# An antibody Fv against a Plasmodiidae Aha1-like domain

Target, a protein containing an Activator of Hsp90 ATPase homologue 1/2-like C-terminal domain: MSFTIEEEYYVPPEVLFNAFTDAYTLTRLSRGSPAETDAKVGGKFSLFAGSVYGEFVEIEKPKKIFQKWRFRDWCEDDYSTVTLEFRAVKENHTLLKLTQESIPSKNKFDEGGVLERCRNGWTENLLHNIEVILGYPKKK

Starting Fv: VH: QVQLVESGAEVKKPGSSVKVSCKASGGNFSKSIFSWVRQAPGRGLEWMGRFDPYNGIANYAQNFPGRVTITADKSTSTVYMELRSLTSDDTAVYYCARETLHLAMDVWGQGTMVTVSS VL: AIRMTQSPSTLSASVGDRVTITCRASQTIRNALAWYQQKPGKAPKLLIYDATKLQSGVPSRFSGSGSGTEFTLTISSLQPDDFATYYCQQSYSATDYTFGQGTRLEIK

## The site

The Fv sat on helical residues Tyr24, Arg28 and Ile133, loop residue Asp22, and the loop from Arg31 to Pro34. Antibody residues carry H: or L: for heavy or light chain and are numbered sequentially along each; unprefixed residues are the target's. All structures and binding changes were computed, and none was checked by measurement.

## The loops around Arg31

The first candidate changed H:Arg50 to Gly, H:Ile57 to Val and L:Ser91 to Asn. The arginine had hydrogen-bonded to the Arg31 backbone and rested on Gly32; the isoleucine had grazed Phe48 and Ala49, and the serine Tyr24. It ranked lower. None of the replacements held a contact, and although H:Asp52 and H:Tyr54 engaged Arg31, this probably could not repay the lost backbone bond.

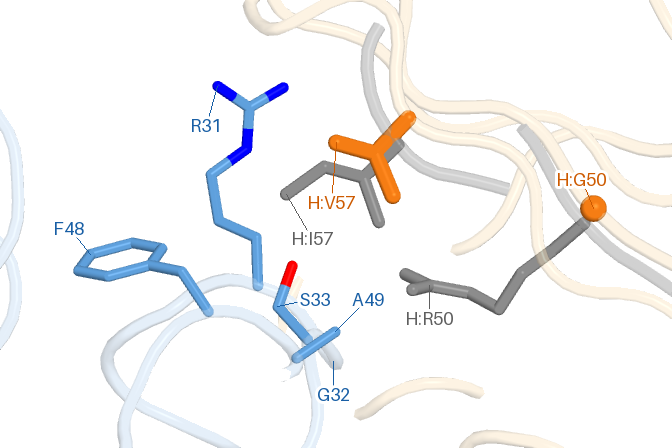
H:Arg50 to Gly and H:Ile57 to Val near Arg31, Gly32, Phe48 and Ala49, with old side chains gray, new ones orange and target residues blue. Throughout, dashed lines are the polar contacts of just the one model drawn; the text goes by what most predictions agree on, which may be fewer bonds.

Next came H:Leu103 to Lys, L:Tyr92 to Leu and L:Ala94 to Pro, replacing residues that lay against Arg31 and Gly32, Tyr24, and Gly32, respectively. The set was predicted to be tolerated, with no real gain, and was not kept. The Fv adopted another pose, with the lysine bonded to the Val132 backbone and the proline against Val132 and Gly135, so this says little about the original contacts.

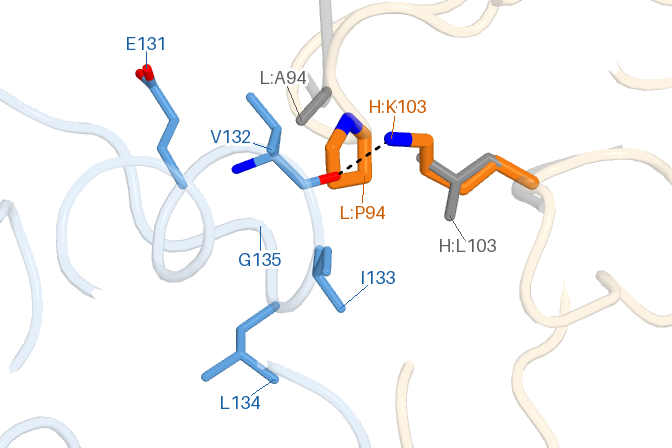
L:Ala94 to Pro and H:Leu103 to Lys near Val132 and Gly135, with the old binder superposed on the new pose.

Another candidate combined H:Ile33 to Val, H:Tyr54 to Leu and H:Ala104 to Thr. The isoleucine had packed on Arg31, the tyrosine had brushed Asn125, and the alanine had no stable contact. This was predicted to strengthen binding and became the best design so far. H:Val33 eased away from Arg31, H:Leu54 packed against it, and H:Asp52 formed a salt bridge with it; the threonine stayed clear of the target. A better fit around Arg31 is plausible, though no single change can be credited.

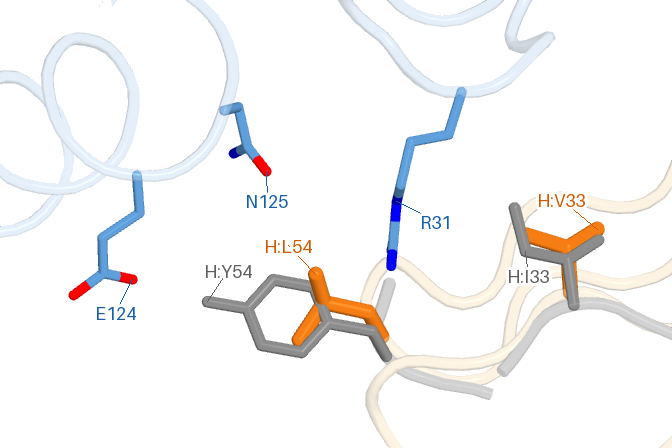
H:Tyr54 to Leu and H:Ile33 to Val near Arg31, Glu124 and Asn125.

On that background, H:Leu101 to Tyr and H:Leu103 to Thr altered the leucines flanking Arg31, which also touched Ile133 and Gly32, respectively. The predicted loss was large. The tyrosine kept its partners and added Val132, while the threonine only skimmed Gly32. Losing nonpolar cover on the arginine's aliphatic stem may have outweighed the added contact.

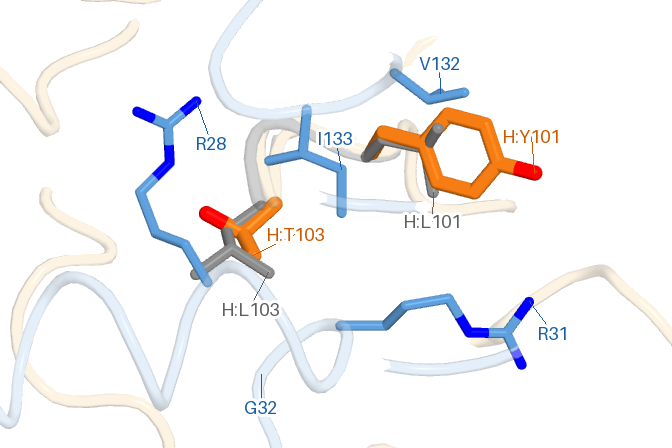
H:Leu101 to Tyr and H:Leu103 to Thr among Arg28, Arg31, Gly32, Val132 and Ile133.

H:Arg50 to Ser was paired with H:Leu54 to Ser. The arginine had been bonding to the backbone of Arg31 and Gly32, and the leucine leaning on Arg31. Binding was predicted to weaken. H:Ser50 lost the target, H:Ser54 hardly reached it, and the contacts of H:Asn55 with Ser33 and L:Ala94 with Gly32 disappeared. Serine, like glycine, is probably too short to bridge from position 50 to this backbone.

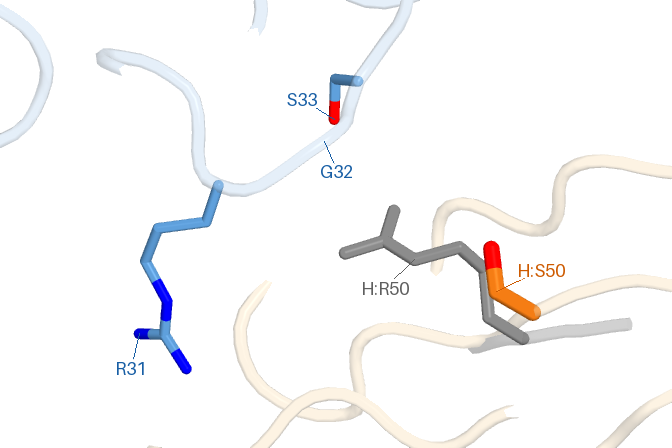
H:Arg50 to Ser beside Arg31, Gly32 and Ser33.

H:Leu54 to Ser returned with H:Val33 to Trp and L:Tyr92 to Phe, at positions that had packed on Arg31, grazed it, and packed on Tyr24, respectively. The candidate ranked lower. The phenylalanine retained Tyr24 and L:Asn31 gained a hydrogen bond there, but the tryptophan made only glancing contacts and H:Ser54 none. H:Arg50 lost its packing on Gly32, H:Asp52 its salt bridge and H:Asn55 its hydrogen bond, perhaps because the bulky indole displaced CDR-H2.

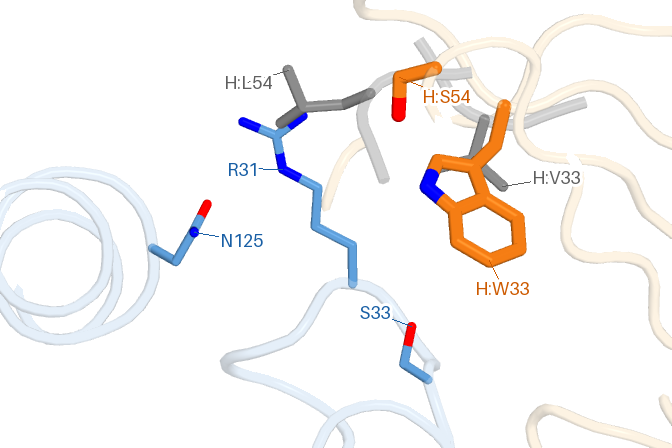
H:Val33 to Trp and H:Leu54 to Ser near Arg31, Ser33 and Asn125.

## The light-chain contacts and CDR-H3

L:Arg30 to Val, tried alone, removed a salt bridge to Asp22 and packing against Tyr24. It was predicted to be damaging. Valine found no partner and the pose changed, suggesting that the arginine's charge and reach help position the Fv.

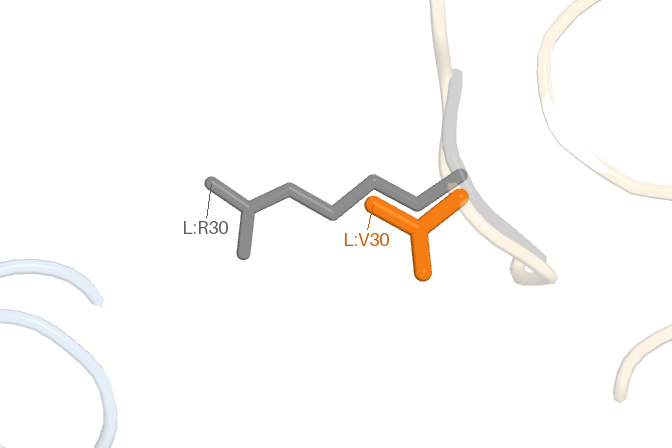
L:Arg30 to Val, with the old binder superposed on the new pose and no target residue near enough to draw.

H:Val33 to Leu and H:Leu101 to Lys replaced a light contact with Arg31 and firmer packing on Arg31 and Ile133, respectively. The pair ranked far lower. The complex could not be modelled reliably, so any explanation is tentative, but a positive charge between an arginine and an isoleucine would be an awkward fit.

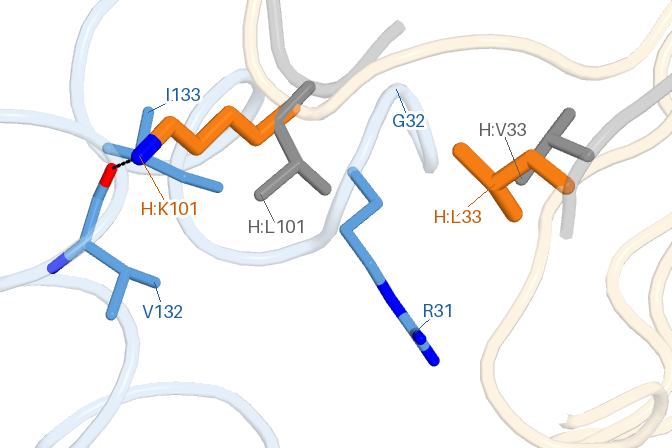
H:Leu101 to Lys and H:Val33 to Leu near Arg31, Gly32, Val132 and Ile133.

The next candidate changed H:Leu103 to Val and L:Arg30 to Ser, affecting contacts with Arg31 and Gly32 on one side and Asp22 and Tyr24 on the other. Predicted binding fell sharply. In a different pose, the valine packed only on Arg31 and the serine held nothing. Shortening side chains at separate parts of the site probably compounded the cost.

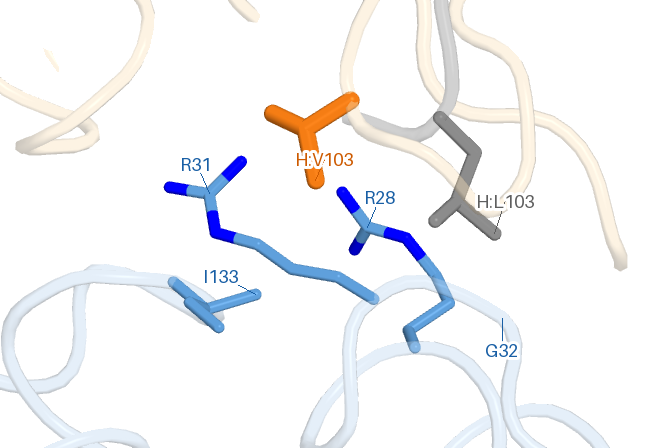
H:Leu103 to Val near Arg28, Arg31, Gly32 and Ile133.

L:Ser93 to Asp changed a CDR-L3 residue with no lasting target contact. It gave a predicted gain and became the best design so far. The aspartate had no direct partner either, so contacts do not explain the result. Longer-range attraction to the site's arginines, or an effect on loop shape, is possible.

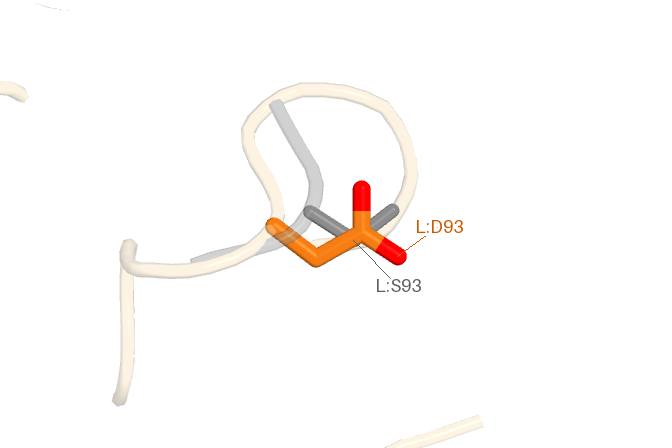
L:Ser93 to Asp, with no target residue near enough to draw.

With that aspartate in place, H:Ser32 to Gly and H:Leu103 to Ile replaced a marginal neighbor of Arg31 and the leucine covering Arg31 and Gly32. The result was a predicted loss. Glycine stayed marginal, while isoleucine packed on Arg28 instead. Leucine's branching pattern may matter as well as its hydrophobicity, although glycine could also have loosened CDR-H1.

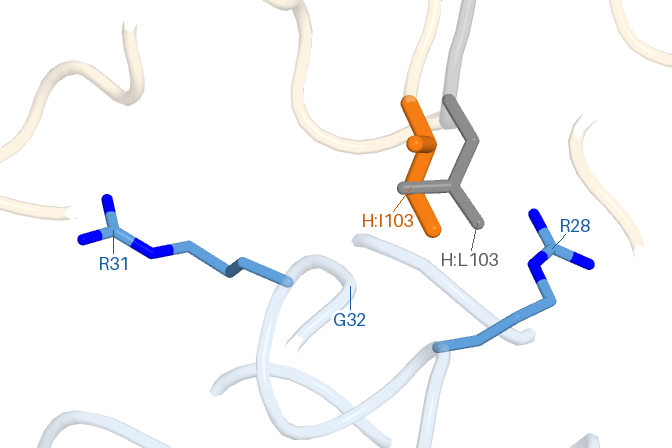
H:Leu103 to Ile among Arg28, Arg31 and Gly32.

L:Arg30 to Phe and L:Asp50 to Gln neutralized the partners in salt bridges to Asp22 and Arg28, respectively; the arginine had also lain against Tyr24. This ranked lower. The Fv shifted, leaving phenylalanine without a partner and glutamine bonded to the Arg31 backbone. Apparently neither an aromatic ring nor a neutral hydrogen bond made up for the charge pairs.

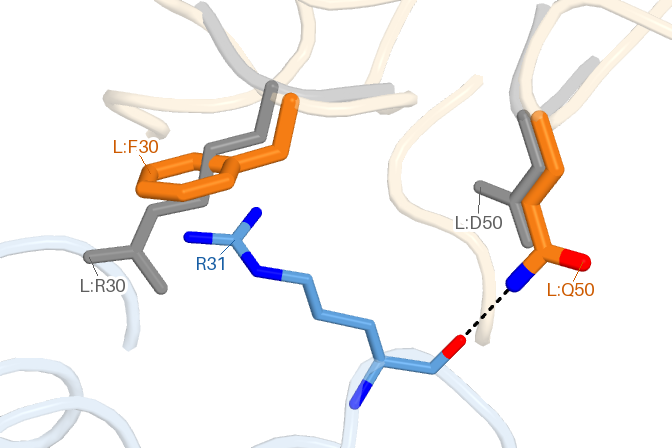
L:Arg30 to Phe and L:Asp50 to Gln with Arg31, the old binder superposed on the new pose.

H:Leu103 to Ser came with L:Asn31 to Tyr and L:Ala32 to Tyr. The leucine had covered Arg31 and Gly32, the asparagine had brushed Tyr24, and the alanine had sat against that ring. The combination was predicted to weaken binding. The pose changed again: H:Ser103 hydrogen-bonded to Arg31, L:Tyr32 packed on it, and L:Tyr31 had no stable contact. The space beside Tyr24 may be too tight for a large ring.

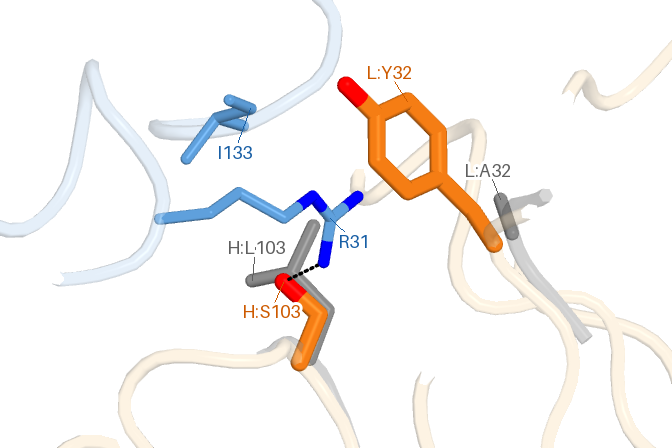
H:Leu103 to Ser and L:Ala32 to Tyr near Arg31 and Ile133, with the old binder superposed on the new pose.

## The surroundings of Arg28 and Arg31

H:Lys31 to Arg altered a residue whose main chain hydrogen-bonded to Arg31. The ranking was essentially unchanged, and lysine stayed. Arginine made the same bond, as expected when the charge is conserved and the backbone supplies the contact.

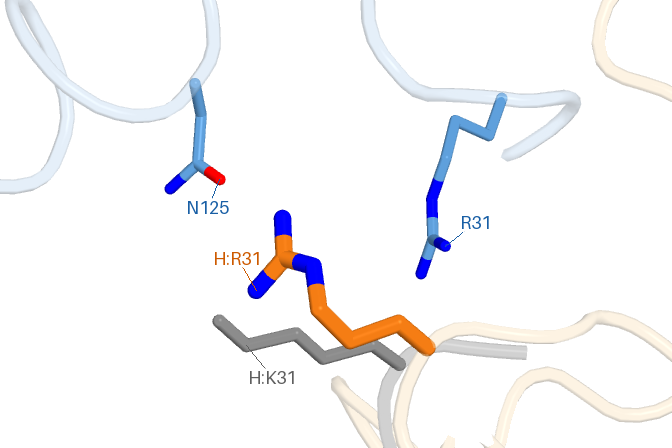
H:Lys31 to Arg near Arg31 and Asn125.

H:Leu54 to Glu was combined with L:Ser91 to Tyr. By now the leucine only grazed Arg31, as the serine did Tyr24. The pair was predicted to be advantageous and became the best design so far. The glutamate had no stable contact, and the tyrosine lightly touched Tyr24 and Arg28. H:Leu103 added packing on Arg28, while H:Leu101 let go of Ile133. Better enclosure of Arg28 or added negative charge could be responsible; either way, leucine at H:54 was dispensable.

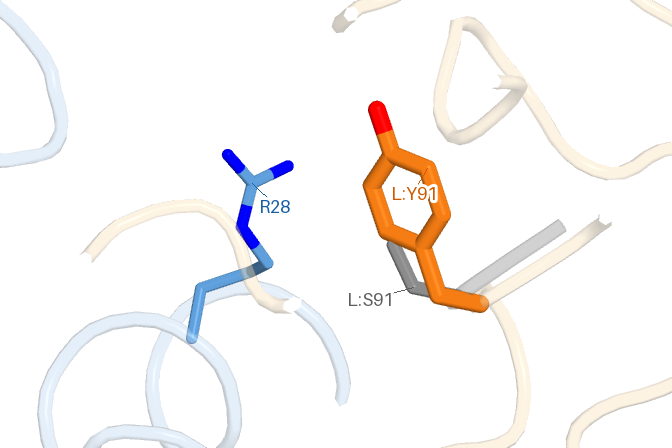
L:Ser91 to Tyr beside Arg28.

From there, a candidate changed H:Ser32 to Asn, H:Leu103 to Asn and L:Tyr92 to Phe. The serine had skimmed Arg31, the leucine had spanned Arg28, Arg31 and Gly32, and the tyrosine had rested on Tyr24. It ranked much lower. The phenylalanine kept Tyr24, H:Asn32 lost touch, and H:Asn103 exchanged broad packing for a hydrogen bond to the Arg31 backbone. That exchange is the likeliest cause.

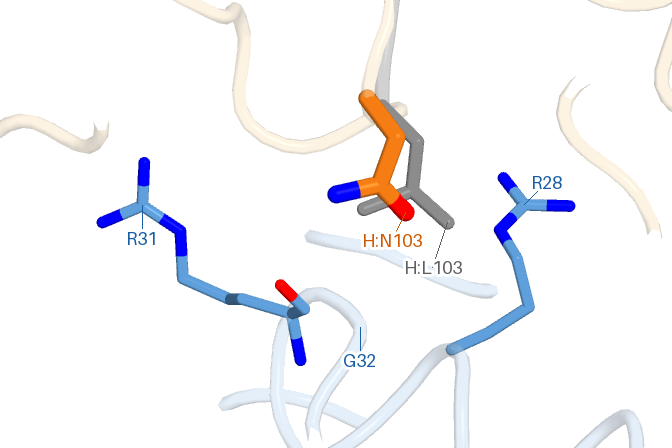
H:Leu103 to Asn among Arg28, Arg31 and Gly32.

## The whole interface

The best design overall carried H:Val33, H:Glu54, H:Thr104, L:Tyr91 and L:Asp93. It ranked far above the start and had a confidently modelled interface.

Its sequence: VH: QVQLVESGAEVKKPGSSVKVSCKASGGNFSKSVFSWVRQAPGRGLEWMGRFDPENGIANYAQNFPGRVTITADKSTSTVYMELRSLTSDDTAVYYCARETLHLTMDVWGQGTMVTVSS VL: AIRMTQSPSTLSASVGDRVTITCRASQTIRNALAWYQQKPGKAPKLLIYDATKLQSGVPSRFSGSGSGTEFTLTISSLQPDDFATYYCQQYYDATDYTFGQGTRLEIK

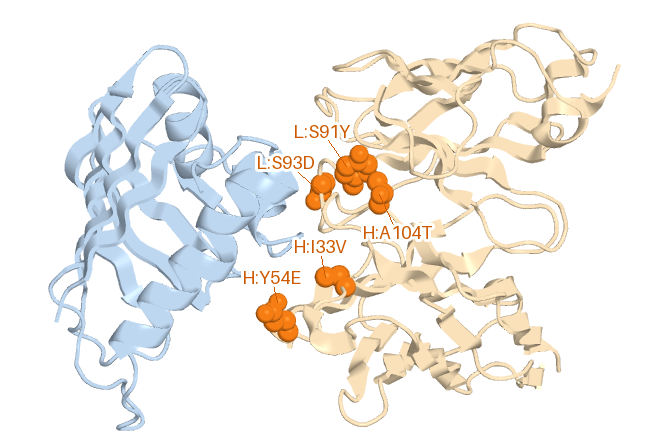
The whole complex, with the target pale blue, the binder pale orange and side chains differing from the start as orange spheres.

The predictions favor complementary charges on the light chain: arginine at L:30 for Asp22 and aspartate at L:50 for Arg28. Around Tyr24, they favor a small residue at L:32 and a ring at L:92. On the heavy chain, they favor a long hydrogen-bond donor at H:50 for the backbone of Arg31 and Gly32, and leucines at H:101 and H:103 against Arg31, with H:His102 bonding to Arg28. Of these positions, only L:30 was tested alone.

The predicted gains came from keeping that core and adjusting its surroundings, including acidic residues at H:54 and L:93. The results argue against shortening H:Arg50, neutralizing the light-chain salt bridges, adding bulk at H:33 or L:32, or replacing the CDR-H3 leucines. No candidate that replaced H:Leu103 ranked higher, even when it offered a new hydrogen bond.